# Reviewing side-chain swaps in a nanobody against YlbF

A phenylalanine projecting from one of the target's helices marked this site, touched by all three binding loops (CDRs) of the starting nanobody. The target was the cell fate regulator YlbF from Desulfurobacteriaceae.

Target sequence: MSAEVIKKATELAQAIAQSEELANLRAAEAKLMMDQEASKLLQEVQRLQQMAQMSGSPEAMQQLEEAFNKFAQNPVGKEYLEANQKFSQMLETVNSLLQEAIEGLKHHGHGCSGCSGCSM

Starting nanobody: EVQLVESGGGLVQPGGSLTLSCAASGFIFILYNMAWYRQAPGKKRELVAGISSGGSTNYMDSVKGRFTISRDNAKNSVYLQMNSLRAEDTAVYYCAARDSFNPLKAYWGQGTLVTVSS

All structures and binding effects here were computed, not measured, and may be mistaken. Numbering is sequential along each chain and follows no antibody scheme.

That phenylalanine, Phe68, initially met binder Leu31, Ser53, Ser100 and Phe101, while the nanobody's framework lay against target Gln89, Glu92 and Glu100. Each design was built on, and compared with, the best one so far, called the baseline.

## I30F

Binder Ile30, in CDR1, rested against target Leu64 and Glu65. With phenylalanine there, computed binding went up, and the swap entered the baseline. The ring kept both neighbors and reached target Phe68, probably extending the nonpolar contact. The pose also shifted: binder Asn33 and Asn58 gained hydrogen bonds to target Asn84 and Gln85, respectively, and binder Ser56 met target Glu82.

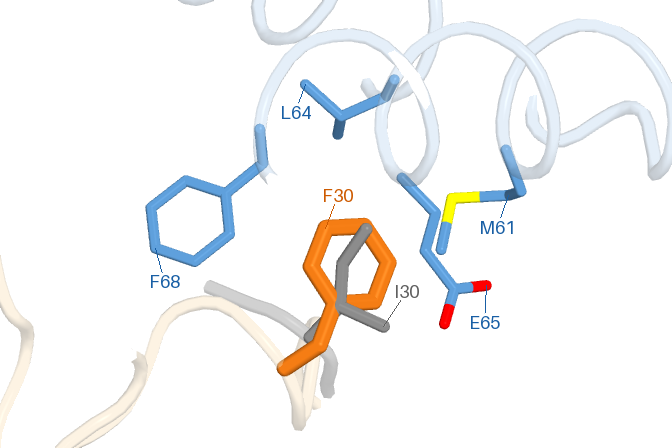
I30F is shown with the old side chain gray, the new one orange, and target Met61, Leu64, Glu65 and Phe68 blue. Throughout, dashed lines are the polar contacts of just the one model drawn; the text counts only contacts that most of the models share.

## S52D

In CDR2, Ser52 lay against target Gln85. Aspartate made the design far less likely to bind, by the model, and was dropped. No reliable pose emerged, though a negative charge near target Glu82 may have been unfavorable.

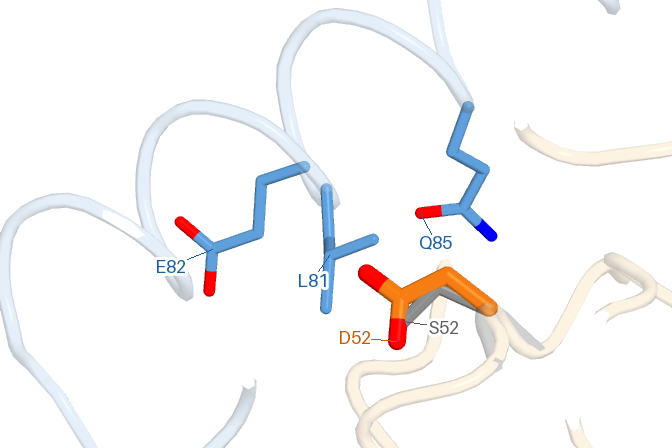
S52D is laid onto the earlier design's pose beside target Leu81, Glu82 and Gln85.

## N33Y

Asn33 of CDR1 hydrogen-bonded to target Asn84 and touched Gln85. Swapping in tyrosine left computed binding about the same, so the baseline stood. In a shifted pose, the tyrosine still touched target Gln85 but bonded to Gln89. The CDR3 backbone gained hydrogen bonds while binder Leu47, Ser52 and Ser56 lost interactions, which suggested an even trade.

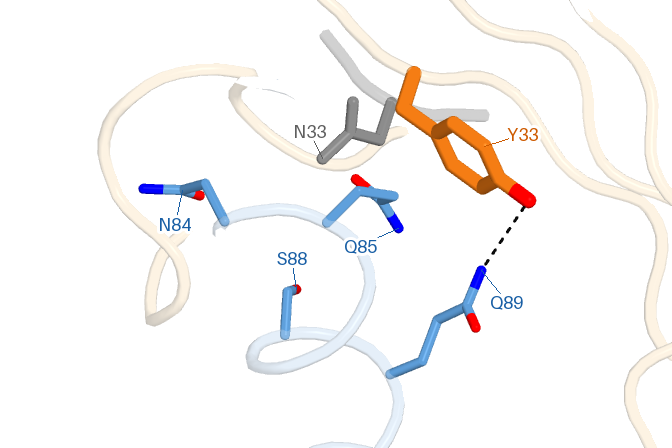
N33Y appears with target Asn84, Gln85, Ser88 and Gln89.

## D99T

Asp99, in CDR3, only grazed target Asn84. Computed binding fell sharply with threonine, and aspartate stayed. The design could not be placed with confidence, and so faint a contact did not explain the loss. Aspartate may have helped shape the loop.

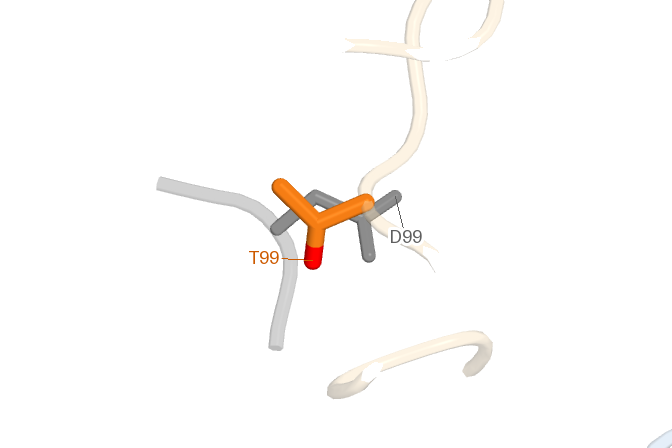
D99T is shown with no target residue close enough to draw.

## P103A

Pro103 of CDR3 sat against target Phe87, Ser88 and Leu91. The alanine design was about as likely to bind, by the model, and was not adopted. Alanine kept target Phe87 and Ser88, although the pose moved and hydrogen bonds to target Asn84 were lost. A small nonpolar side chain seemed sufficient here.

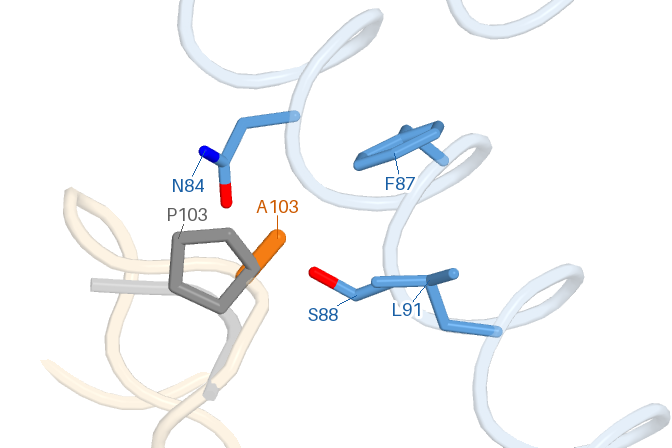
P103A is drawn beside target Asn84, Phe87, Ser88 and Leu91.

## G54I + R98Q

Gly54 in CDR2 scarcely reached target Ala72 and Leu81. Arg98 in CDR3 formed a salt bridge with target Glu92 and a hydrogen bond to the backbone of Ser88. Together, the swaps raised computed binding, and both were carried forward.

Ile54 settled against target Ala72 and Lys78, while Gln98 kept only a contact with target Ser88. Binder Asn33 and Ser56 lost hydrogen bonds, and Ser52 loosened from target Gln85. The added nonpolar surface may have outweighed these losses, but this design did not separate the swaps.

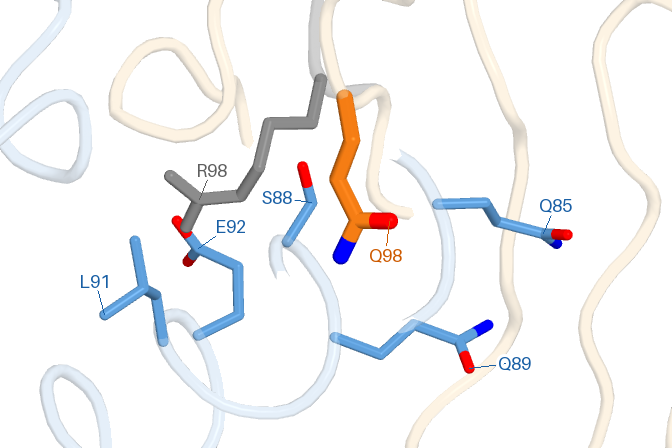
R98Q is shown among target Gln85, Ser88, Gln89, Leu91 and Glu92.

## P103I

In the new baseline, binder Pro103 touched target Phe87 and Ser88. Computed binding went down with isoleucine, so proline remained. The branched side chain kept target Phe87 and reached Leu25 but gave up Ser88. Since alanine had been tolerated, bulk was a plausible cause.

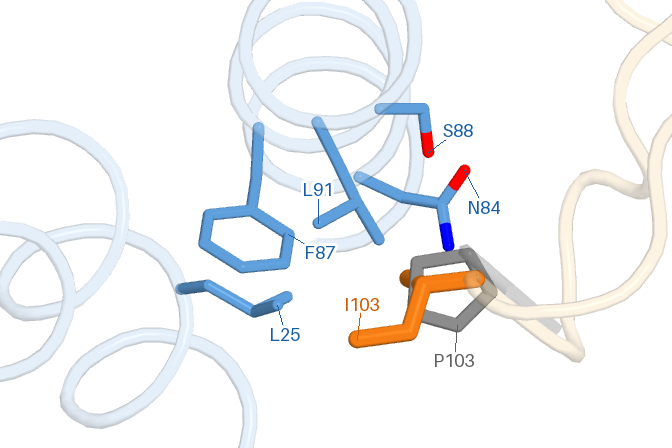
P103I appears with target Leu25, Asn84, Phe87, Ser88 and Leu91.

## N33D + S53V

Binder Asn33 leaned on target Gln85, and Ser53 of CDR2 on target Phe68. The pair of swaps made little difference to computed binding and was not kept. Both contacts survived, and valine also reached target Leu81. Either both swaps were nearly neutral, or a gain from one offset a cost from the other.

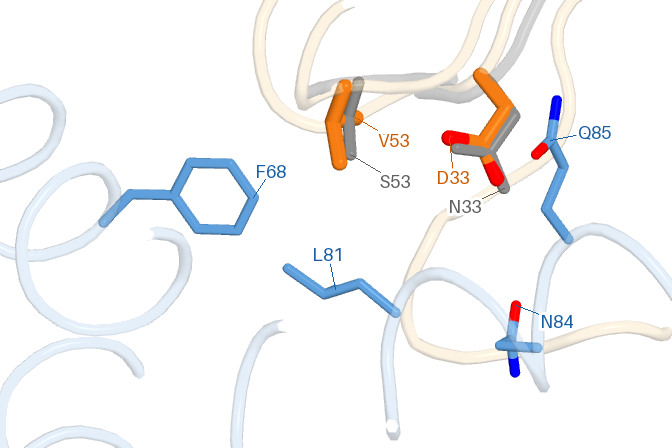
S53V and N33D are drawn with target Phe68, Leu81, Asn84 and Gln85.

## I28D

Ile28 in CDR1 nestled against target Met61 and Leu64. By the model, the aspartate design was much less likely to bind, and it was set aside. Aspartate retained only target Met61, and new contacts from binder Phe30 and Asn58 did not compensate. The likely cost was placing a charge, which prefers water, on a hydrophobic patch.

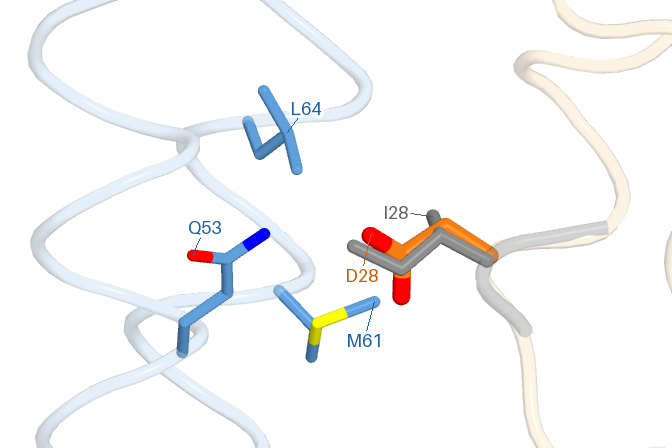
I28D is shown near target Gln53, Met61 and Leu64.

## S52G + S53R + S56E

Among these CDR2 serines, Ser53 contacted target Phe68, while Ser52 and Ser56 merely brushed target Gln85 and Glu82, respectively. Computed binding dropped steeply, leaving the baseline unchanged. There was no dependable pose to inspect. Glycine might have loosened the loop, arginine crowded a nonpolar surface, or glutamate repelled target Glu82.

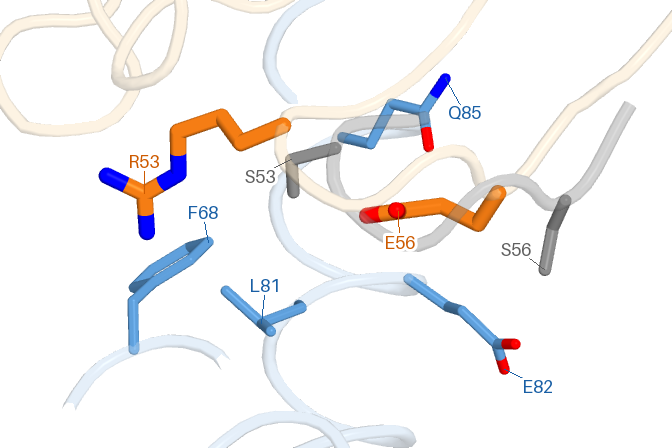
S53R and S56E appear with target Phe68, Leu81, Glu82 and Gln85.

## N33D + S52T

Binder Asn33 rested on target Gln85, which binder Ser52 touched only lightly. This design was far less likely to bind, by the model, and neither swap was retained. In a shifted pose, Asp33 hardly reached the target and Thr52 had no steady partner. Contacts with target Lys78, Tyr80 and Ser88 also disappeared. N33D had been tolerated alongside S53V, so the trouble may have depended on the combination.

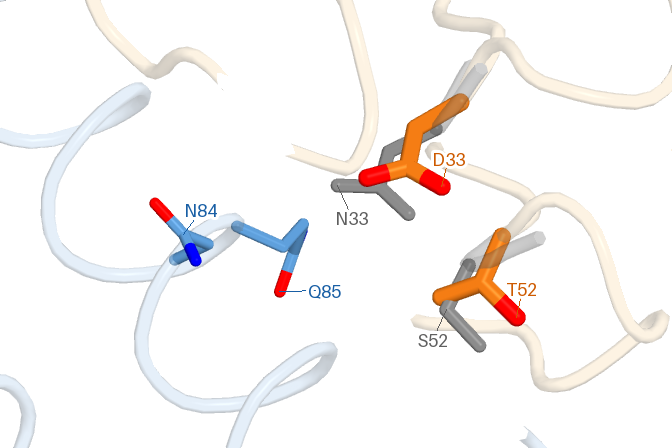
N33D and S52T are drawn beside target Asn84 and Gln85.

## F101Y

Phe101 of CDR3 occupied a pocket lined by target Leu42, Val45, Phe68, Phe71, Tyr80 and Leu81. Tyrosine sent computed binding far down, and phenylalanine stayed. The model found no convincing pose. Tyrosine adds only a hydroxyl, so the hydrophobic pocket probably lacked either room or a hydrogen-bond partner for it.

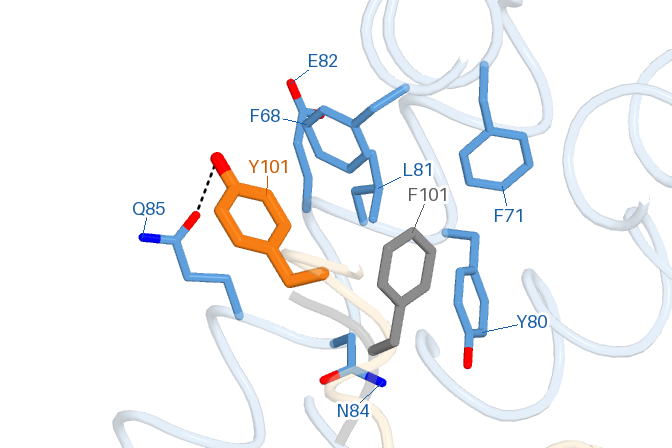
F101Y is shown with target residues including Phe68, Phe71, Tyr80 and Leu81.

## S53W + S100Y

Binder Ser53 adjoined target Phe68, and Ser100 of CDR3 skimmed target Tyr80, Leu81 and Asn84. With both aromatic swaps, the design became much less likely to bind, by the model, and was discarded. Its placement was uncertain. One or both large rings may have crowded the rim of the pocket holding binder Phe101.

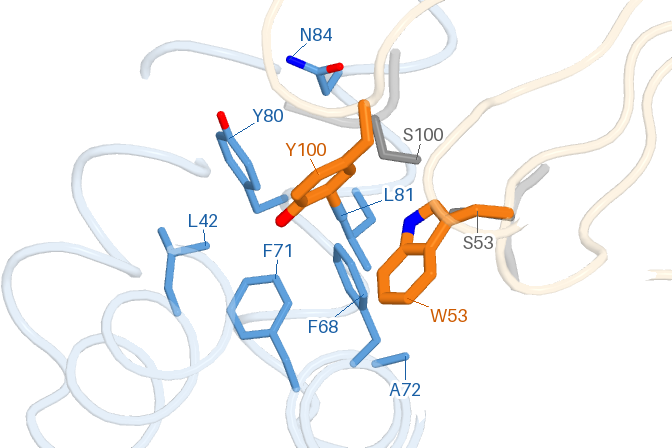
S100Y and S53W appear with target residues including Phe68, Tyr80, Leu81 and Asn84.

## S52H

Binder Ser52 had only a glancing contact with target Gln85. Histidine lowered computed binding and was not kept. Yet it touched target Leu81, Glu82 and Gln85 and hydrogen-bonded to the Leu81 backbone, while the backbone of binder Phe101 bonded to target Asn84. These gains did not explain the decline; burying a bulky polar ring may have cost more than they returned.

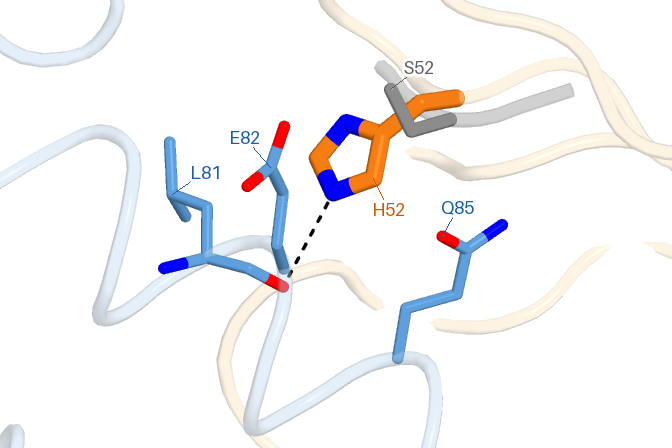
S52H is drawn against target Leu81, Glu82 and Gln85.

## N33R + F101V + P103N

Binder Asn33 met target Gln85, binder Phe101 filled the hydrophobic pocket, and binder Pro103 lay on target Phe87 and Ser88. The triple swap brought a large fall in computed binding, and the baseline held. No trustworthy pose resulted. Valine probably underfilled the pocket, although the other swaps could also have contributed.

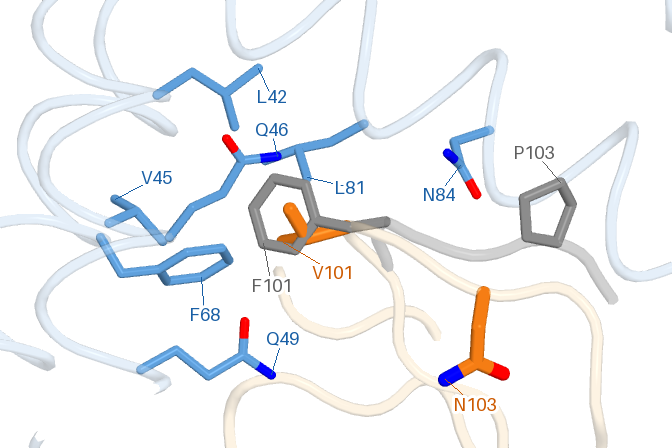
F101V and P103N are shown with target residues including Leu42, Val45, Phe68, Leu81 and Asn84.

## S52T + S53V + S100A

Binder Ser53 sat on target Phe68. Binder Ser52 made faint contact with target Gln85, as did binder Ser100 with target Tyr80, Leu81 and Asn84. The design was more likely to bind, by the model, and all three swaps joined the baseline.

Thr52 now pressed against target Gln85, Val53 spanned target Phe68 and Leu81, and Ala100 stayed at the fringe. As the pose shifted, binder Arg45 formed a salt bridge with target Glu92, binder Lys44 met target Glu100, and the backbone of binder Phe101 bonded to target Asn84. Modest additions of nonpolar surface may have improved the fit, but no single swap could be credited.

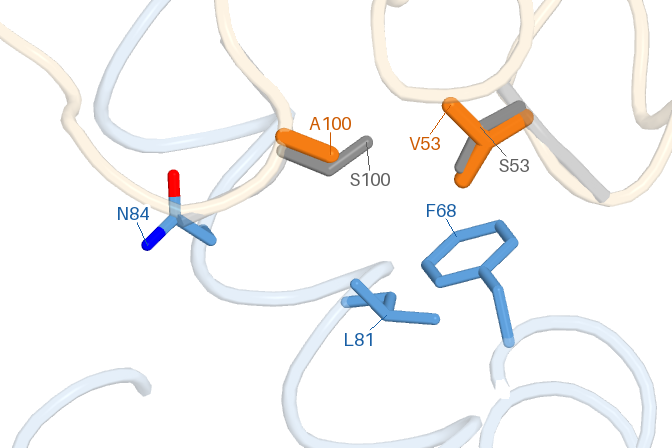
S53V and S100A appear beside target Phe68, Leu81 and Asn84.

## F30N + N58H + P103S

Binder Phe30 covered target Leu64, Glu65 and Phe68. Asn58 of CDR2 grazed target Gln85 and Gln89, and binder Pro103 contacted target Asn84, Phe87 and Ser88. Computed binding went down heavily, and none of the swaps was kept.

In the altered pose, Asn30 and His58 made only faint contacts. Ser103 hydrogen-bonded to target Asn84 and Ser88, but binder Phe101 lost its backbone bond. Removing the ring at binder position 30 was a likely contributor, given the earlier gain from I30F.

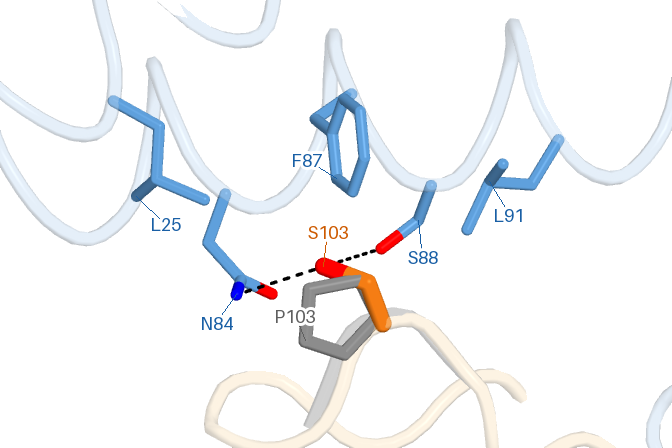
P103S is drawn with target Leu25, Asn84, Phe87, Ser88 and Leu91.

## I54G

Binder Ile54 lay against target Ala72, Lys78 and Glu82. Restoring glycine made the design less likely to bind, by the model, so isoleucine stayed. Glycine held no steady contact, and the pose moved. This suggested that isoleucine had contributed to the gain from G54I + R98Q, while the effect of R98Q alone remained unknown.

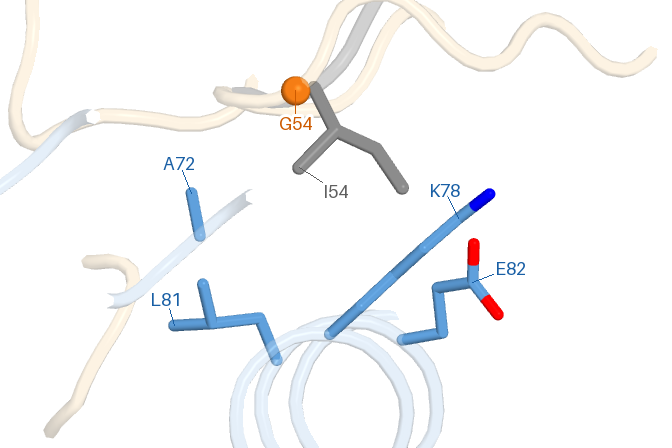
I54G is shown near target Ala72, Lys78, Leu81 and Glu82.

## I30F + S52T + S53V + G54I + R98Q + S100A

The best design overall carried these six swaps. By the model, it was far more likely to bind than the starting nanobody, and its interface was predicted with confidence.

Final nanobody: EVQLVESGGGLVQPGGSLTLSCAASGFIFFLYNMAWYRQAPGKKRELVAGITVIGSTNYMDSVKGRFTISRDNAKNSVYLQMNSLRAEDTAVYYCAAQDAFNPLKAYWGQGTLVTVSS

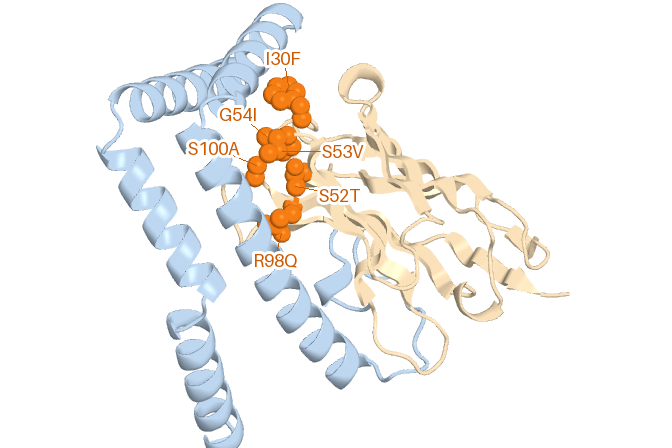
The final complex is shown with the target pale blue, the binder pale orange, and side chains that differ from the start as orange spheres.

## What the predictions favored

The predictions favored hydrophobic coverage around target Phe68. Binder Phe101 filled the adjoining pocket, where even tyrosine was poorly tolerated. In CDR1, Ile28 suited target Met61 and Leu64, while an aromatic ring at binder position 30 joined binder Leu31 against target Phe68. In CDR2, isoleucine was preferred to glycine at 54, and compact Thr52 and Val53 were favored as a set with Ala100 of CDR3. Binder position 103 accepted proline or alanine, and Asp99 was worth preserving despite its slight contact. The framework met target Glu92 and Glu100, but its residues were never varied.

The predictions argued against aspartate at binder positions 28 and 52, bulk at 52 and 103, and large rings placed together at 53 and 100. Extra hydrogen bonds did not reliably raise computed binding, which responded best to nonpolar side chains sized to the space available.